# Editing a minibinder against a putative CheW protein

The target is a putative CheW protein from Halanaerobiales.

Target sequence: MLSKFNKGQKEVKKEEKQFVVFTVSGEHFGVDIHQTREIINTTELTFVPNAPSFVKGVINLRDEIIPIINLKKRLSLKDNESADEEKIIIVEINNNLIGMQVDDVKEMIRLNVDEIADPPEIIKGINKNYLSGVGKLNEKLLIILDLANILTKEEIEELDNVDLG

Starting binder sequence: NNNRPLTRYEREMIRKMREGFEELMEAAEEVIEAGAEPTADELYEMFNEFFLQFKDEVKTREIMRVLRELVDEFQAFVREYEAQ

In silico complex, binder last:
Amino acid sequence: MLSKFNKGQKEVKKEEKQFVVFTVSGEHFGVDIHQTREIINTTELTFVPNAPSFVKGVINLRDEIIPIINLKKRLSLKDNESADEEKIIIVEINNNLIGMQVDDVKEMIRLNVDEIADPPEIIKGINKNYLSGVGKLNEKLLIILDLANILTKEEIEELDNVDLG
Amino acid sequence: NNNRPLTRYEREMIRKMREGFEELMEAAEEVIEAGAEPTADELYEMFNEFFLQFKDEVKTREIMRVLRELVDEFQAFVREYEAQ
């Protein structure tokens, strides 16, 4: 009987997260698959005059207008590389659908929570406020985004109040 | 609308994904039955191979929802295996 109670503690010790791994400007990032709503091929972005500065453009996806944020600028990544941004990852942030344009989606990986370290104050020039952790992907660094903090509350309110379509 | 009927494309992709997942589960179970002791990482490499087959076909929210269900199902399978 006691062994059945101890199963709950085993599950805490084996807590795992699944990440969609993608690249931006040569760096490997991860987002939790449960926060991911769609992964699509990049399509032409529609420029929106008077959109907030963090919005790169919008797409129309099955009658939904989805803002595409300027992820490279937000993460202070180099914008001068000629990498093709071939994918859009659509996530949900506080009931808003937001698109992130990325170079490519590489794989899915599992990490135990024990394998995820707290991010330093700055890693690869990225402010830790946008990150939930760092991990290892074979011989490479995996930078895990904190989607809850990618946009501020004020920025989310700006999206709610702007006419994007 | 999240509750709309599935399109023909969605039904076909979901069917193919579920068939691919069944093949993954059969392969994983066969490896375990053969007496190999795969690590959780090795089992998840098999899942990644499945994911890579479909990553370019996960084009709608409904297909993505099924993929997330399969992730959860595989995770539960690995957890049960590790608890042995």
């Amino acid at each position: 009987m006691l062994s059945k109670f101890n199963k709950g503690q085993k599950e805490v010790k084996k807590e795992e997260k699944q990440f969609v791994v993608f690249t931006v400007s040569g760096e490997h990032f991860g987002v939790d698959i449960h926060q991911t709503r769609e992964i699509i091929n990049t399509t032409e972005l529609t420029f929106v005059p008077n959109a907030p500065s963090f919005v790169k453009g919008v797409i129309n996806l099955r009658d939904e207008i989805i803002p595409i944020i300027n992820l490279k600028k937000r993460l202070s990544l180099k914008d001068n590389e000629s990498a093709d941004e071939e994918k859009i990852i659509i996530v949900e942030i506080n009931n808003n659908l937001i698109g992130m344009q990325v170079d490519d989606v590489k794989e899915m990986i599992r990490l135990n929570v024990d394998e995820i370290a707290d991010p330093p104050e700055i890693i690869k020039g990225i402010n830790k406020n946008y990150l939930s952790g760092v991990g290892k992907l074979n011989e490479k660094l995996l930078i895990i985004l904190d989607l809850a903090n990618i946009l501020t509350k004020e920025e989310i309110e700006e999206l709610d109040n702007v006419d994007l379509g | 609308n999240n509750n709309r009927p599935l399109t023909r494309y969605e039904r076909e992709m979901i069917r193919k994904m579920r068939e691919g997942f069944e093949e993954l589960m059969e392969a994983a179970e066969e490896v375990i039955e053969a007496g190999a002791e795969p690590t959780a990482d090795e089992l998840y490499e098999m899942f990644n191979e499945f994911f890579l087959q479909f990553k370019d076909e996960v084009k709608t929210r409904e297909i993505m929802r099924v993929l997330r269900e399969l992730v959860d199902e595989f995770q539960a399978f690995v957890r049960e295996y590790e608890a042995q």

All structures and outcomes are computed predictions, and none has been tested experimentally.

## Met64 to Phe and Arg79 to Glu

Both edits fall in the binder's third helix. The starting design, the first incumbent, cannot be placed reliably on the target, so neither old residue has assignable contacts. The candidate is inferior by the score. It also lacks a reliable placement and is dropped.

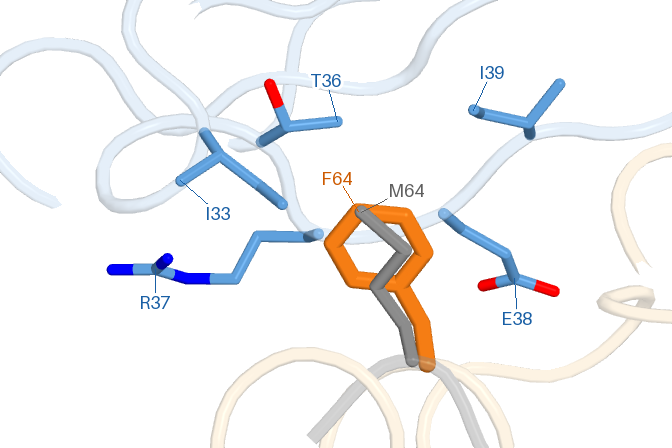
Met64 to Phe near target Ile33 and Thr36 to Ile39, with the old side chain gray, the new one orange and target residues blue. Throughout, dashed lines are the polar contacts of just the one model drawn; only those that persist from model to model count as bonds in the text.

## Met64 to Tyr and Asp72 to Lys

These third-helix residues likewise start without defined partners. The edits are predicted to be deleterious. The binding mode remains unresolved, so contacts offer no explanation.

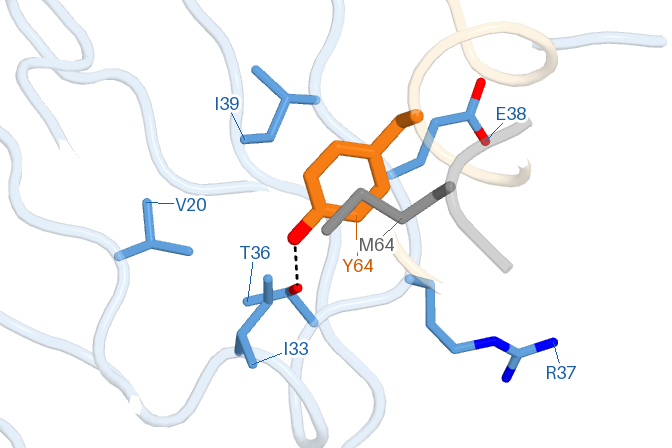
Met64 to Tyr near target Val20, Ile33 and Thr36 to Ile39.

## Phe47 to Tyr and Arg68 to Ala

This candidate adds a hydroxyl in the second helix and removes a positive charge from the third, at positions with no established contacts. It is expected to reduce affinity. No dependable interface emerges.

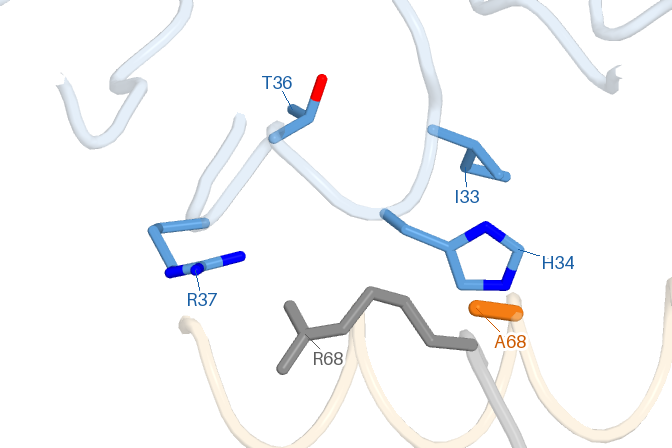
Arg68 to Ala near target Ile33, His34, Thr36 and Arg37.

## Asn48 to Met and Glu82 to Ser

Asn48 in the second helix and Glu82 in the third have no known partners in the incumbent. By the score, their replacements are inferior. Docking stays uncertain, and the starting design is kept.

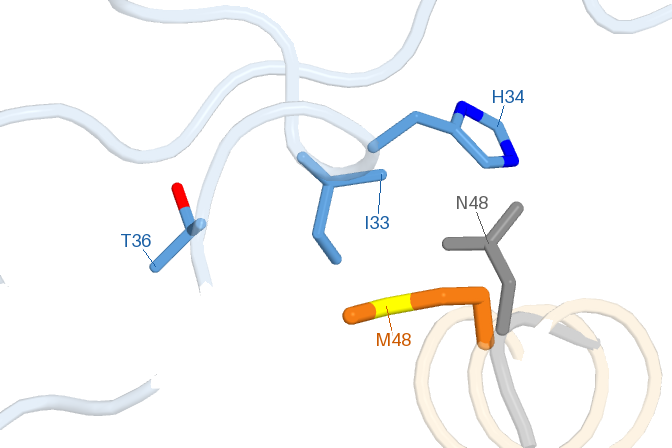
Asn48 to Met near target Ile33, His34 and Thr36, with the old binder laid onto the new pose.

## Tyr44 to Trp and Val71 to Tyr

Larger side chains enter the second and third helices, again where contacts are undefined. The prediction is deleterious. The model still settles on no binding mode, leaving the cause unclear.

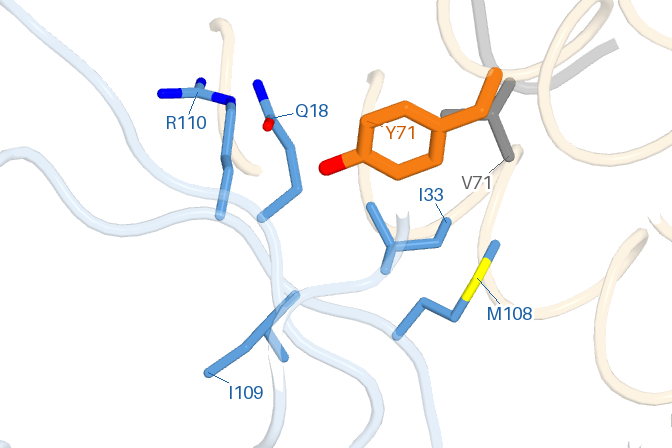
Val71 to Tyr near target Gln18, Ile33, Met108, Ile109 and Arg110.

## Arg18 to Glu and Val71 to Asn

Binder Arg18 lies in the first helix and Val71 in the third, neither with assignable contacts. This pair is expected to enhance affinity greatly and becomes the incumbent.

A defined interface appears. Asn71 hydrogen-bonds to target Gln18 and rests against target Ile33, while binder Glu18 makes no lasting contact. The small amide plausibly helps anchor the helix, although an indirect contribution from Glu18 cannot be excluded.

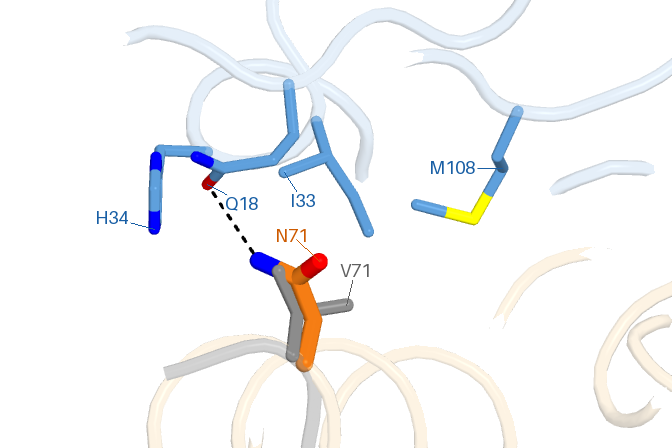
Val71 to Asn near target Gln18, Ile33, His34 and Met108.

## Asn1 to Trp and Thr60 to Arg

Asn1, at the binder's terminus, has no persistent partner, and loop residue Thr60 grazes target Arg37 and Glu38. The candidate is far inferior by the score and is dropped. Its placement becomes unreliable. A long, positive side chain near target Arg37 may be disruptive, but Trp1 could also be responsible.

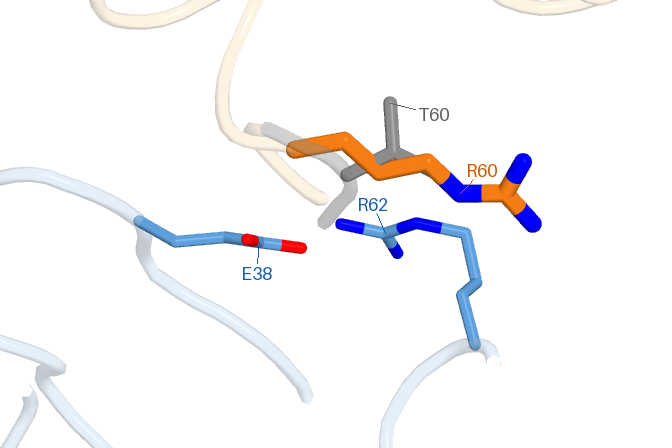
Thr60 to Arg near target Glu38 and Arg62.

## Phe51 to Leu and Met64 to Trp

Phe51, in the second helix, lies against target Glu107 and Met108. Met64 covers target Ile33 and the stretch from Thr36 to Ile39. The edits are predicted to be strongly deleterious. The defined binding mode disappears, perhaps because Leu51 covers too little surface or rigid Trp64 fits poorly where flexible methionine sat.

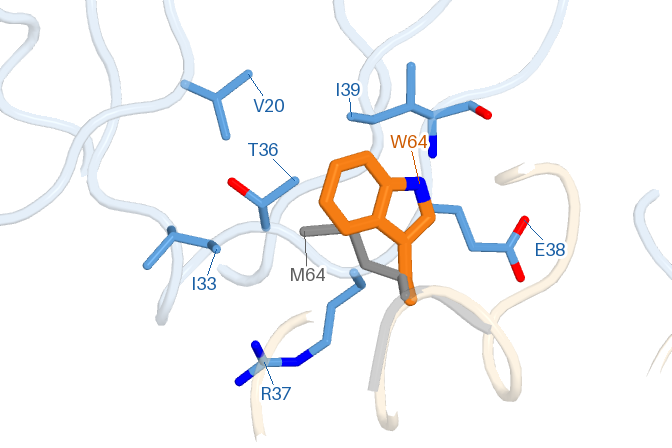
Met64 to Trp near target Val20, Ile33 and Thr36 to Ile39, with the variant laid onto the earlier design's pose.

## Lys59 to Asn and Arg68 to Ile

Loop residue Lys59 contacts target Ile40. Arg68 touches target Ile33 and His34 and hydrogen-bonds to the Thr36 backbone, but sits near the positive target Arg37. The candidate is superior by the score, and both edits carry forward.

Ile68 keeps the Ile33 and His34 contacts, shedding both the hydrogen bond and the like-charge pairing. Asn59 only brushes the target, while binder Val58 gains contact with target Ile39. Reduced repulsion or better loop seating could explain the gain.

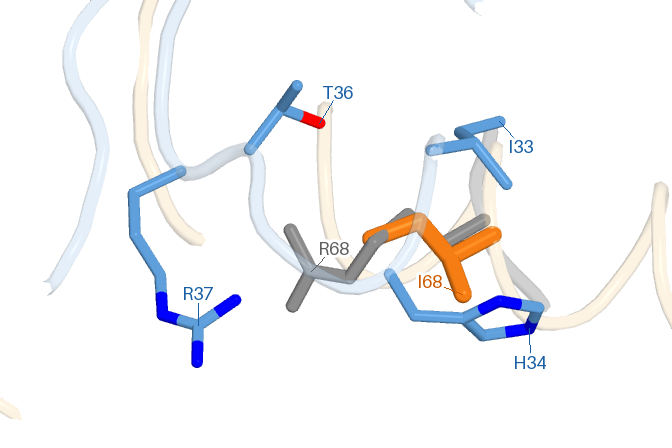
Arg68 to Ile near target Ile33, His34, Thr36 and Arg37.

## Tyr44 to Phe and Ile68 to Arg

Tyr44 lies across target Gln18, Met108, Ile109 and Arg110, and Ile68 against target Ile33 and His34. The change is predicted to be neutral, so the incumbent stands.

Phe44 keeps the same partners, suggesting that the hydroxyl is dispensable. Arg68 regains its earlier contacts, and binder Gln75 loses target Glu16. Unless the edits offset each other, repulsion at position 68 appears to cost little.

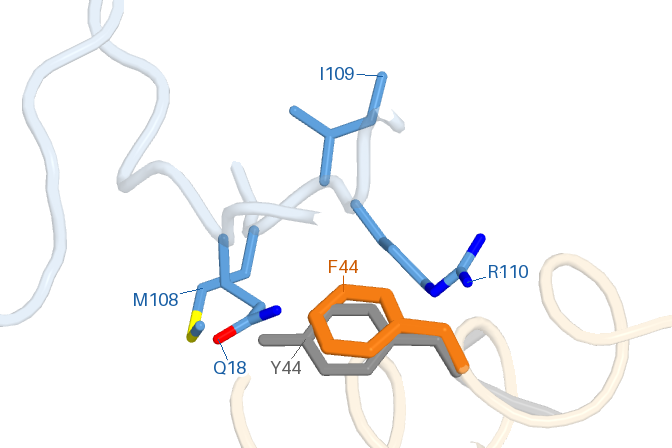
Tyr44 to Phe near target Gln18, Met108, Ile109 and Arg110.

## Val58 to Leu and Leu67 to Phe

Loop residue Val58 touches target Ile39 and shares a backbone hydrogen bond with it. Leu67, in the third helix, scarcely reaches target Ile33. These edits are expected to enhance affinity and are adopted.

Leu58 retains only the backbone bond. Phe67 spans target Ile33 and Met108, while binder Met64 and Asn71 give up Ile33 and Met64 gains target Ile39. The larger ring probably fills this hydrophobic patch better, though its effect is not isolated.

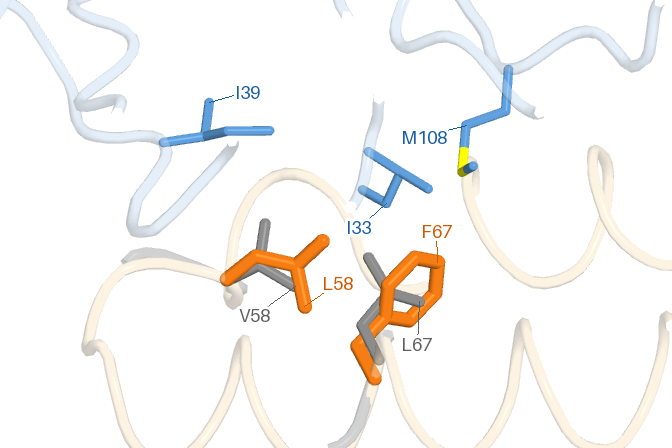
Val58 to Leu and Leu67 to Phe near target Ile33, Ile39 and Met108.

## Asn48 to Asp and Leu52 to His

In the second helix, Asn48 hydrogen-bonds to the backbone of target Met108, and Leu52 skims target Lys106 and Glu107. A large reduction in affinity is expected, and the incumbent remains.

Asp48 loses the hydrogen bond and places a negative charge near target Glu107, which His52 now contacts. Binder Tyr44 loses target Gln18 and Met108. Removing the amide may unseat this helix.

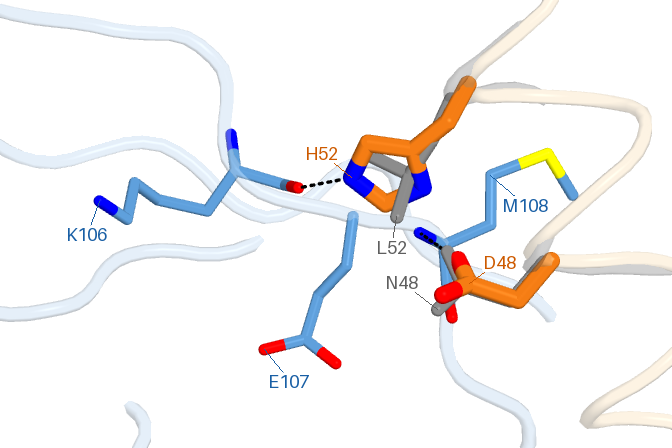
Asn48 to Asp and Leu52 to His near target Lys106, Glu107 and Met108.

## Asn48 to Arg and Ile68 to Lys

The edits replace Asn48, bonded to the target Met108 backbone, and Ile68, which touches target Ile33 and His34. By the score, the candidate is far inferior and is dropped.

Arg48 forms a salt bridge with target Glu107, and Lys68 adds a hydrogen bond to the target Thr36 backbone. However, the Met108 bond and the same Tyr44 contacts vanish again. Since either charge at position 48 accompanies this pattern, losing the backbone bond is the likelier common cause.

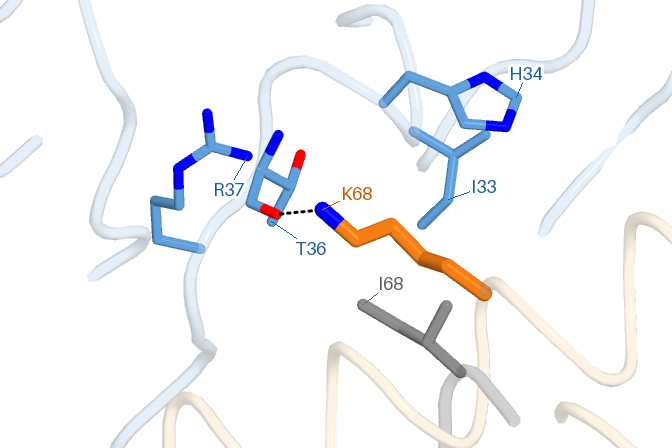
Ile68 to Lys near target Ile33, His34, Thr36 and Arg37.

## Asn59 to Lys and Arg61 to Met

Asn59 lightly touches target Glu38, Ile39, Ile40 and Arg62. Arg61, in the third helix, lies along target Arg37, Glu38 and Leu97 and forms salt bridges with target Glu38 and Glu64. The pair is predicted to be strongly deleterious and is not kept.

Lys59 makes the same light contacts. Met61 preserves the packing but cannot form the salt bridges, which probably explains much of the loss. Binder Asn71 also loses packing against target Gln18, and binder Gln75 its hydrogen bond to target Glu16.

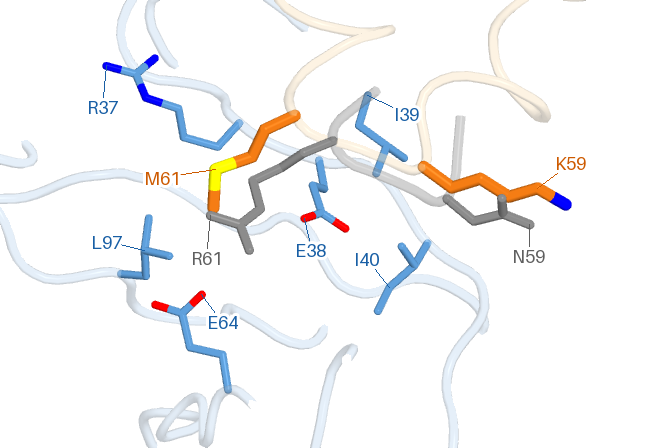
Arg61 to Met and Asn59 to Lys near target Arg37 to Ile40, Glu64 and Leu97.

## Arg4 to Lys and Phe51 to Tyr

Loop residue Arg4 sits near the like-charged target Arg62, while Phe51 nestles among target Ile39, Val105, Glu107 and Met108. The candidate is expected to reduce affinity sharply, leaving the incumbent in place.

Lys4 has no stable partner. Tyr51 hydrogen-bonds to the target Lys106 backbone but loses Ile39 and Val105, and binder Tyr44 again loses target Gln18 and Met108. The hydroxyl may draw the ring out of its hydrophobic site.

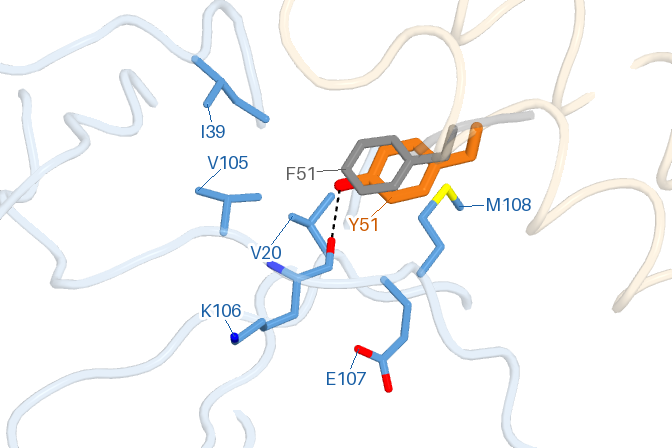
Phe51 to Tyr near target Val20, Ile39 and Val105 to Met108.

## The final design and what the target favors

The best design carries Arg18 to Glu, Val58 to Leu, Lys59 to Asn, Leu67 to Phe, Arg68 to Ile and Val71 to Asn. It is far superior to the start by the score, with a confidently predicted interface.

Final binder sequence: NNNRPLTRYEREMIRKMEEGFEELMEAAEEVIEAGAEPTADELYEMFNEFFLQFKDELNTREIMRVFIELNDEFQAFVREYEAQ

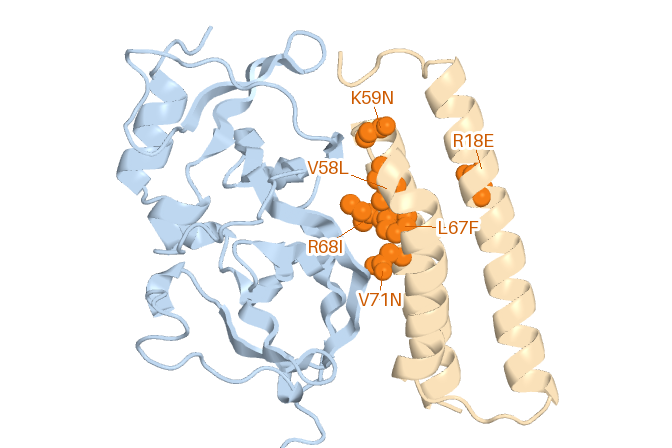
The final complex, with the target pale blue, the binder pale orange and side chains that differ from the start as orange spheres.

Because edits come in pairs, individual preferences are inferred. The predictions favor hydrophobic coverage of target Ile33, Ile39, Val105 and Met108 by the binder's second and third helices, with phenylalanine at 51 and 67, flexible methionine at 64 and an aromatic ring at 44. Position 68 appears to accept isoleucine or arginine.

Around this core, the favored polar anchors are Asn48 to the target Met108 backbone, Asn71 to target Gln18, the backbone of residue 58 to target Ile39, and Arg61 to target Glu38 and Glu64. At the edges, binder Asp41 and Glu82 pair with target Arg110, binder Asp56 with target Lys87, and binder Arg79 with target Glu16.

The predictions argue against aromatics at 64, charge at 48, leucine or tyrosine at 51, and removing the charge at 61. A new salt bridge or hydrogen bond appears to be a poor trade when it displaces established packing or a bond to the target's backbone.